The target is a bacterial 2Fe-2S ferredoxin, a small electron-carrying protein, with this sequence: MAKVTYITPSGNEVVVEDAIGNLMEIAREYDVEGIEGACSGCCSCATCHVRVKAEWLDKTGRATEAEQDLIDLESGTDERSRLSCQIEMSDELDGLVVEVAPF

The starting design is a nanobody of 119 residues: QVQLVESGGGLVQAGGSLRLSCAASGYISDIALTGWYRQAPGKERELVAGILVAIDFPYYADSVKGRFTISRDNAKNTVYLQMNSLKPEDTAVYYCAAISGEYPLKKYWGQGTQVTVSS

All structures and binding outcomes here come from computation, not experiment. Numbering runs sequentially along each chain, without an antibody scheme.

The binder sits across a target helix and the neighboring loops. Its Leu33, Ile99 and Leu105 gather around target Leu70, while its Leu52 and Tyr59 cover Leu73. Binder Lys107 forms salt bridges with Glu65 and Asp69, and the backbone of Leu105 hydrogen-bonds to target Gln86. Each mutant is built from, and compared with, the best design so far.

What happens when binder Asp30 goes to Ser and Tyr103 to Phe?

Prediction: Binding is essentially unchanged. In CDR1, Ser30 only grazes target Cys42, which Asp30 rested against. In CDR3, Phe103 meets target Gln86 as the tyrosine did, suggesting that the hydroxyl matters little. The starting design stays.

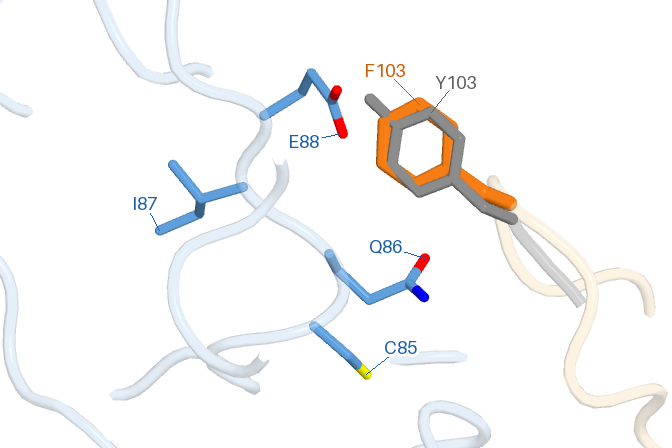
Tyr103 to Phe, with the old side chain gray, the new one orange and target residues Cys85 to Glu88 blue. Throughout, dashed lines are the polar contacts of just the one model drawn; the text goes by what most predictions agree on, which may be fewer bonds.

How does the binder fare with Leu33 to Ser, Ile99 to Leu and Leu105 to Thr?

Prediction: Binding is sharply reduced, and the mutant cannot be placed reliably on the target. All three original side chains touched target Leu70. Making two of them small and polar plausibly undoes that hydrophobic cluster, though no single mutation can be blamed.

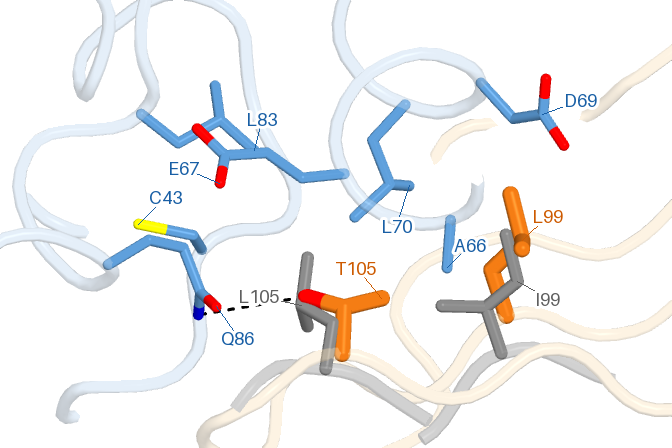
Leu105 to Thr and Ile99 to Leu, with target Ala66, Glu67, Leu70 and Gln86.

What do Leu33 to Phe and Lys107 to Tyr do together?

Prediction: The pair is neutral. Binder Phe33 extends from target Leu70 to Leu73. Tyr107, in CDR3, gives up the salt bridges to Glu65 and Asp69 but hydrogen-bonds to Asp69, and binder Glu102 gains a backbone hydrogen bond to Gln86. Gains and losses may cancel.

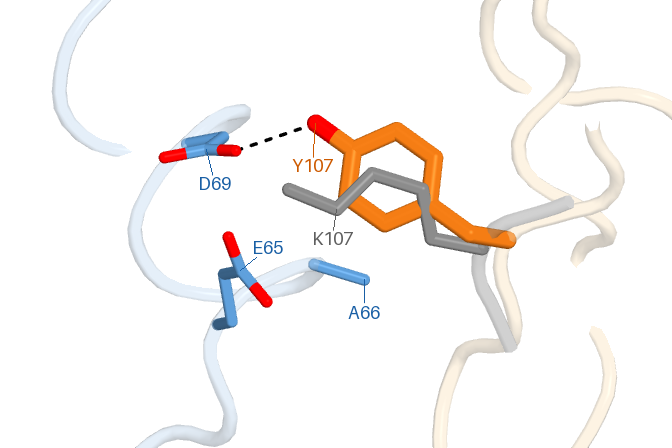
Lys107 to Tyr, with target Glu65, Ala66 and Asp69.

What follows from Ala32 to Phe in the binder's CDR1?

Prediction: There is no appreciable effect. Alanine touched target Ser44, whereas the ring lies against Leu70 and Cys85. The position seems to have room for bulk, but exchanging partners brings no advantage.

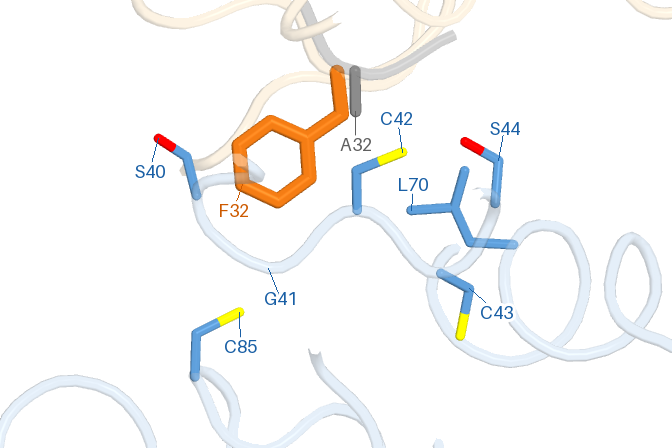
Ala32 to Phe, with target Ser44, Leu70 and Cys85.

And Ala32 to Ile, combined with Gly101 to Ala?

Prediction: The mutant comes out about level. Binder Ile32 keeps target Ser44 and adds Leu70. In CDR3, Gly101 only brushed Cys42 and Cys43, and alanine finds no lasting partner there.

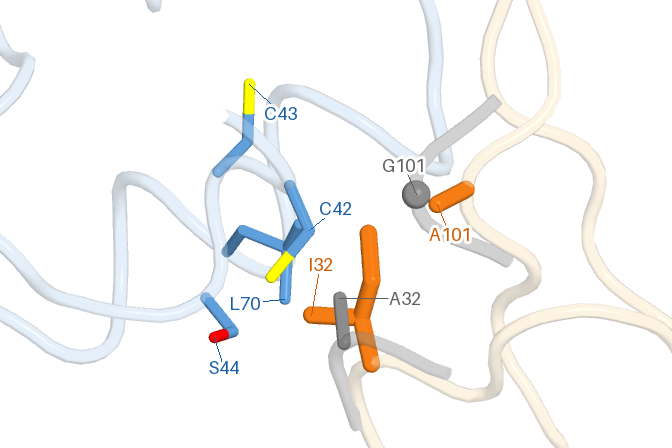
Ala32 to Ile and Gly101 to Ala, with target Cys42, Cys43, Ser44 and Leu70.

What is the effect of Asp30 to Glu with Ala54 to Val?

Prediction: Binding stays much the same. Binder Glu30 loses its hold on target Cys42. In CDR2, Ala54 lay against Cys39 and Cys45, while valine merely skims Cys39 and Ser44. These original contacts probably contribute little.

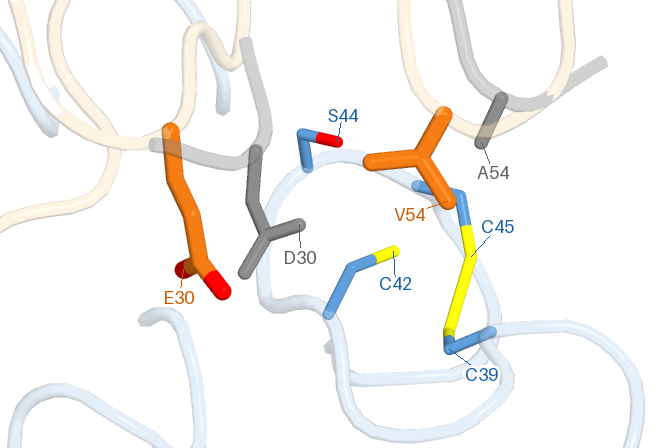
Ala54 to Val and Asp30 to Glu, with target Cys39, Cys42, Ser44 and Cys45.

How about Ala32 to Gln and Leu52 to Met?

Prediction: These mutations are neutral too. Binder Gln32 hydrogen-bonds to the backbone of target Cys43 and Ser44 and reaches Leu70, while Met52 in CDR2 covers Leu73 as leucine did. The new bonds may only repay the cost of taking an amide out of water.

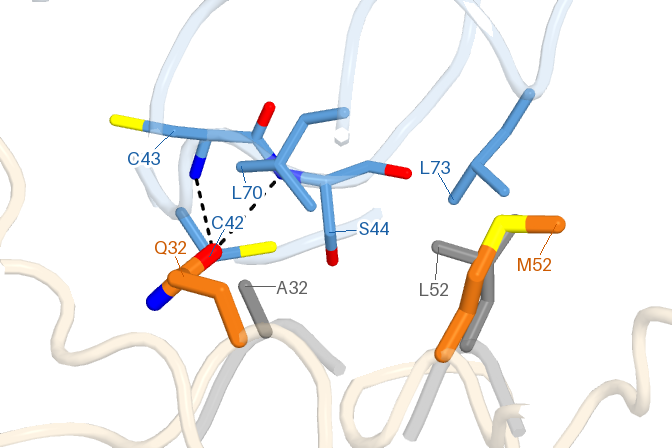
Ala32 to Gln and Leu52 to Met, with target Cys43, Ser44, Leu70 and Leu73.

Where do Leu33 to Phe, Gly101 to Ser and Leu105 to Phe lead?

Prediction: Neither ahead nor behind. Binder Phe33 again adds target Leu73, and Ser101 hardly reaches Cys42. Phe105 keeps leucine's contacts and extends to Leu83 and Cys85. The larger hydrophobic residues appear to fit, but the wider contact brings no gain, and the starting design still stands.

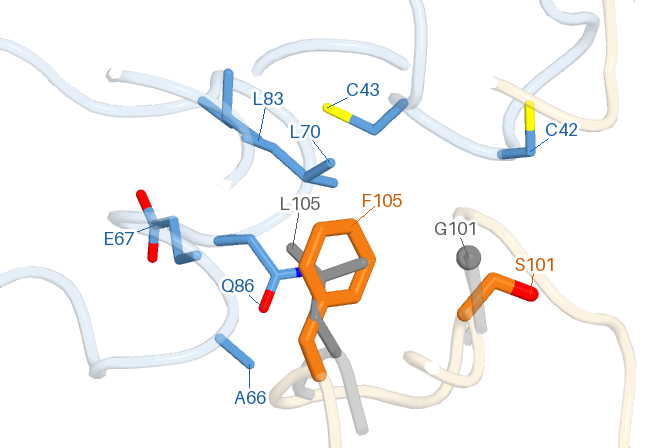
Leu105 to Phe and Gly101 to Ser, with target Cys42, Ala66, Leu70, Leu83 and Gln86.

What comes of Ala32 to Ile, Glu102 to Gly and Tyr103 to Met?

Prediction: Binding is improved. Binder Ile32 adds target Leu70 to its Ser44 contact. Where Glu102 only grazed Gln86, glycine makes a backbone hydrogen bond to it, and Met103 stretches beyond Gln86 to Ile87 and Glu88. Flexibility and the loss of a negative charge may help CDR3 settle on this acidic target, though the mutations' shares are unknown. All three carry forward in the new best design so far.

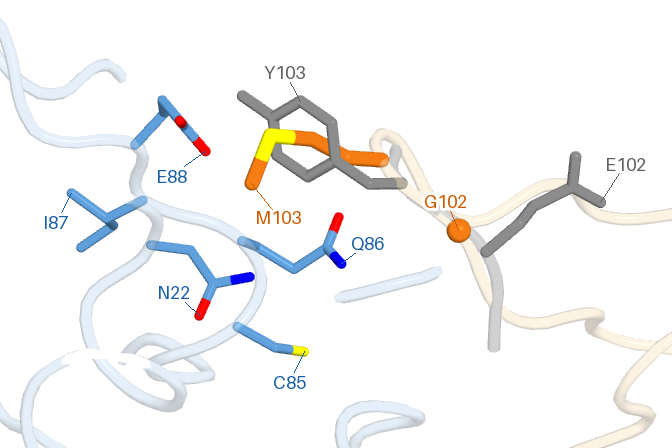
Tyr103 to Met and Glu102 to Gly, with target Gln86, Ile87 and Glu88.

What does Leu105 to Val do by itself?

Prediction: It leaves binding about unchanged. Binder Val105 keeps target Ala66, Glu67 and the backbone hydrogen bond to Gln86. It also touches Leu70, which Leu105 no longer does in the best design so far. A smaller hydrophobic residue seems sufficient, but leucine stays.

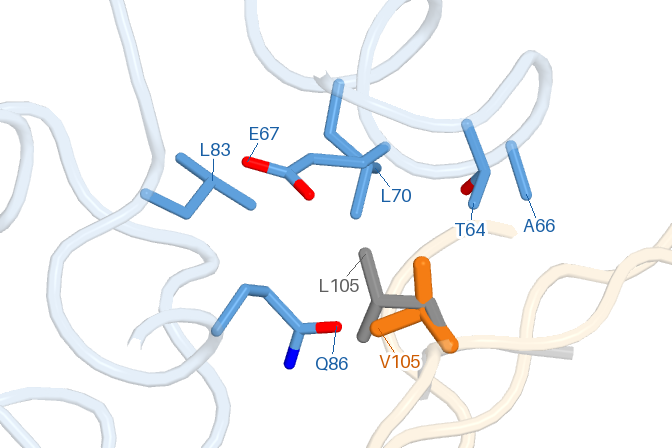
Leu105 to Val, with target Ala66, Glu67, Leu70 and Gln86.

What about Ile99 to Phe in CDR3?

Prediction: The mutation weakens binding. Binder Phe99 retains target Ala66 and Leu70 and adds Asp69, so lost contacts are not the explanation. The ring may crowd the helix or shield the Asp69 carboxylate from water. Isoleucine remains.

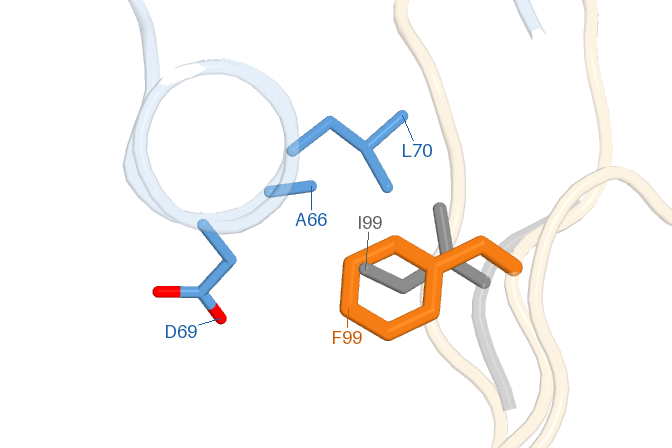
Ile99 to Phe, with target Ala66, Asp69 and Leu70.

How do Leu52 to Pro, Gly102 to Glu and Leu105 to Gln affect the design?

Prediction: They are strongly deleterious, and no dependable binding arrangement emerges. Proline could distort CDR2 where the binder covered target Leu73, Glu102 restores a negative charge, and Gln105 puts a polar group where leucine met Ala66 and Glu67. Any of these might contribute.

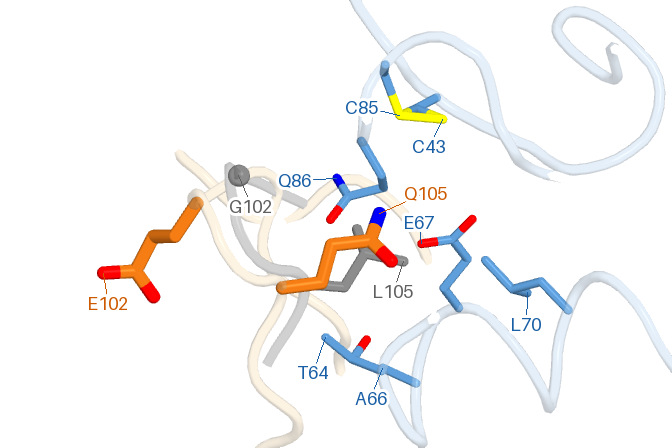
Leu105 to Gln and Gly102 to Glu, with target Ala66, Glu67, Leu70 and Gln86.

What happens with Gly101 to Tyr alone?

Prediction: The effect is positive. Binder Gly101 was scarcely in contact with target Cys42, but tyrosine lies against both Cys42 and Cys85. Its ring likely covers loop surface that the smaller alanine and serine could not. This mutant becomes the best design so far.

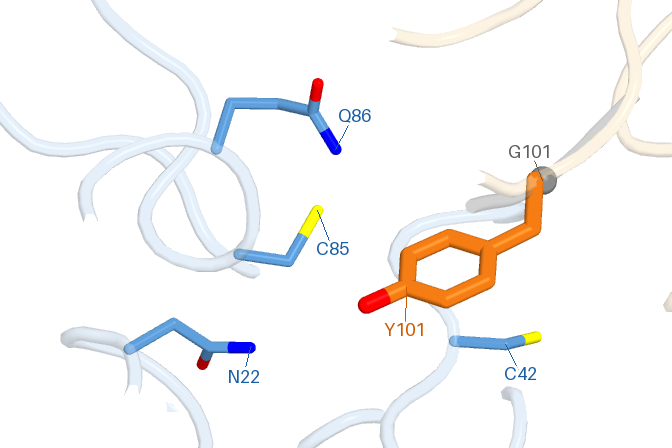
Gly101 to Tyr, with target Asn22, Cys42, Cys85 and Gln86.

How does a mutant with Ile32 to Thr, Tyr59 to Phe and Gly102 to Tyr compare?

Prediction: It comes out behind. Binder Thr32 still meets target Ser44 and Leu70, Phe59 still covers Leu73, and Tyr102 keeps the backbone bond to Gln86. Binder Ile99 does lose Leu70, hinting at a looser hydrophobic center, but the contacts single out no mutation.

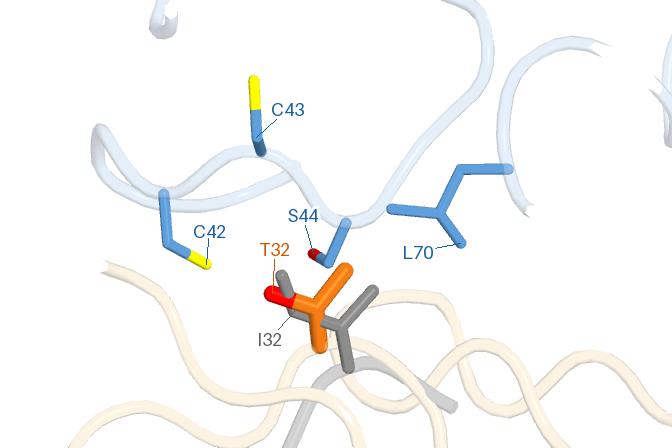
Ile32 to Thr, with target Cys42, Cys43, Ser44 and Leu70.

What results from Leu33 to Tyr with Tyr59 to Arg?

Prediction: The combination is neutral. Binder Tyr33 spans target Leu70 and Leu73, where leucine reached only Leu70. Arg59, in CDR2, stays against Leu73 and hydrogen-bonds to its backbone. These additions bring no net benefit, so neither mutation is kept.

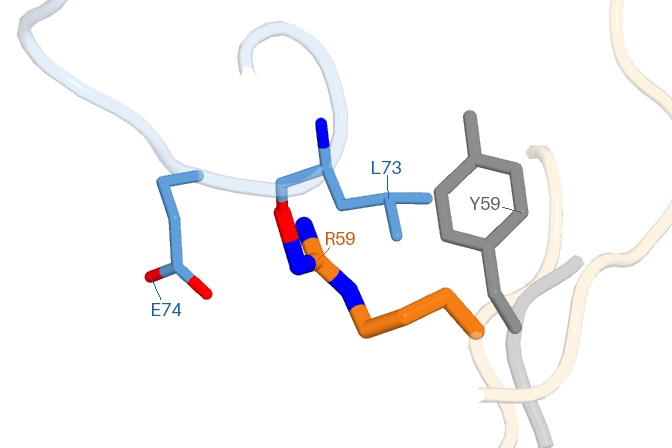
Tyr59 to Arg, with target Leu73 and Glu74.

And Leu33 to Tyr with Lys107 to Arg?

Prediction: This pair strengthens binding. Binder Tyr33 again spans both target leucines, while Arg107 preserves the salt bridges to Glu65 and Asp69 and lies closer along Glu65. Binder Tyr59 gains a hydrogen bond to Glu74, although framework Tyr37 loses its bond to Asp69. Arginine's broad charged group may suit the acidic patch, but neither mutation is tested alone. Both enter the best design so far.

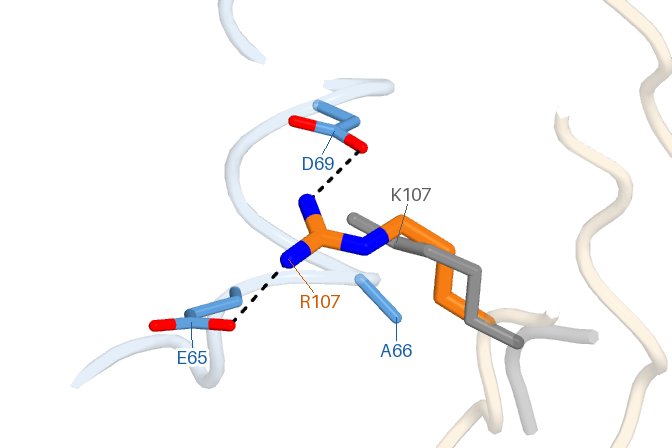
Lys107 to Arg, with target Glu65, Ala66 and Asp69.

What does Leu105 to Thr do on its own?

Prediction: The effect is strongly negative. Binder Thr105 keeps the backbone bond to target Gln86 and adds a hydrogen bond to the Glu67 backbone, but loses leucine's packing against Ala66, Glu67 and Gln86. Since similarly shaped valine was tolerated in an earlier design, polarity is a likelier cause than size.

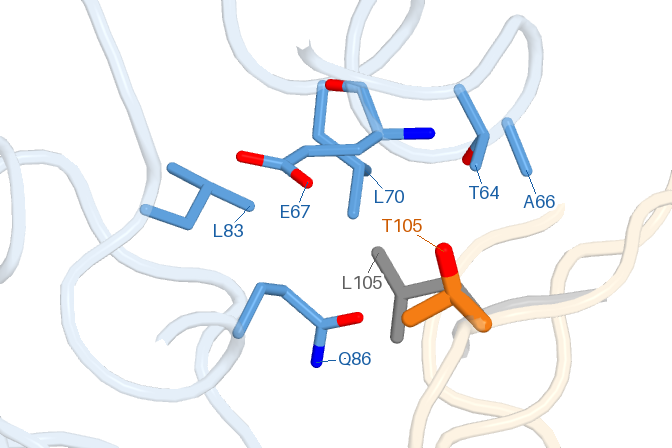
Leu105 to Thr, with target Ala66, Glu67, Leu70 and Gln86.

What follows from Tyr33 to Asp and Tyr59 to Phe?

Prediction: Binding is greatly reduced. Binder Asp33 loses target Leu73 and sets a charge against hydrophobic Leu70, near an acidic patch. Phe59 cannot hydrogen-bond to Glu74, and binder Arg107 loses its salt bridge to Glu65. The misplaced charge is a plausible cause, though both mutations may matter.

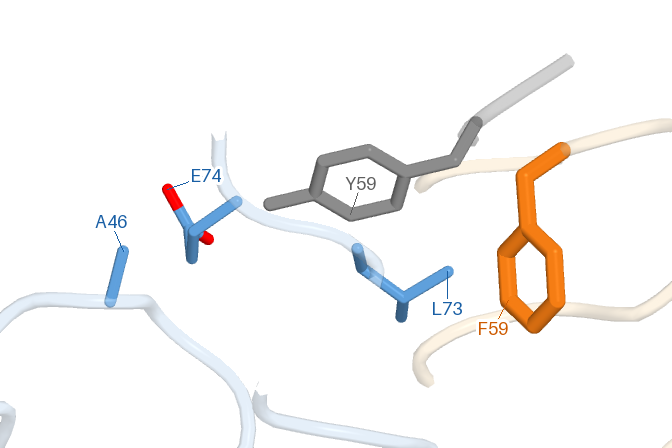
Tyr59 to Phe, with target Ala46, Leu73 and Glu74.

How does the binder respond to Tyr33 to Leu and Tyr101 to Ser?

Prediction: The mutant falls behind. Binder Leu33 keeps target Leu70 but not Leu73. Ser101 only brushes Ser44, giving up tyrosine's contacts with Cys42 and Cys85 and its hydrogen bond to the Gly41 backbone. The bond from binder Tyr59 to Glu74 also goes, while that from Tyr37 to Asp69 returns. Losing aromatic coverage probably explains the decline.

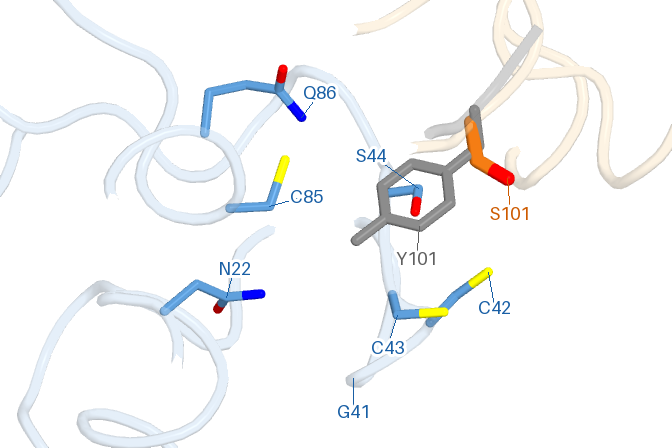
Tyr101 to Ser, with target Gly41, Cys42, Ser44 and Cys85.

The best design overall carries Ala32 to Ile, Leu33 to Tyr, Gly101 to Tyr, Glu102 to Gly, Tyr103 to Met and Lys107 to Arg. It is predicted to bind far better than the start, with moderate confidence in the modelled interface. Its sequence is: QVQLVESGGGLVQAGGSLRLSCAASGYISDIIYTGWYRQAPGKERELVAGILVAIDFPYYADSVKGRFTISRDNAKNTVYLQMNSLKPEDTAVYYCAAISYGMPLKRYWGQGTQVTVSS

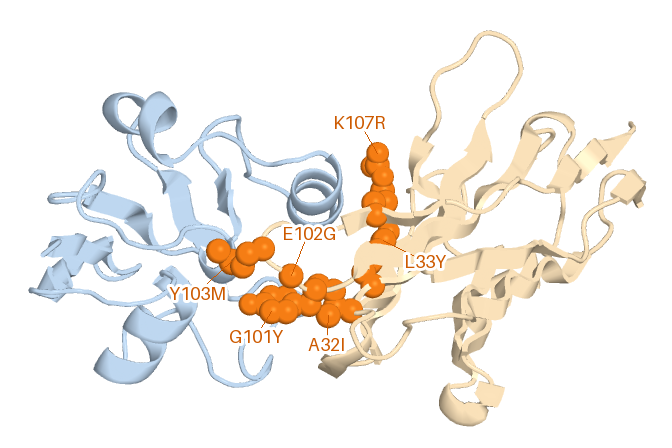
The final complex, with the target pale blue, the binder pale orange and side chains that differ from the start as orange spheres.

Against this target, the predictions favor hydrophobic cover for the helix from Glu65 to Leu73. That means leucine or another nonpolar residue at binder position 105, isoleucine rather than phenylalanine at 99, and Tyr33 and Leu52 against the exposed leucines. They also favor tyrosine at 101, reaching target Cys42 and Cys85, the only mutation predicted to be beneficial by itself.

Around this center, the favored design has Arg107 pairing with target Glu65 and Asp69, Tyr59 bonding to Glu74, and backbone hydrogen bonds from 102 and 105 to Gln86. Ile32, Gly102 and Met103 are supported as a group, while positions 30 and 54 appear to matter little.

The predictions argue against a polar residue at 105 and, less certainly because other mutations came with them, against serine or aspartate at 33 and proline at 52. Here, an added hydrogen bond seems a poor trade for lost hydrophobic packing.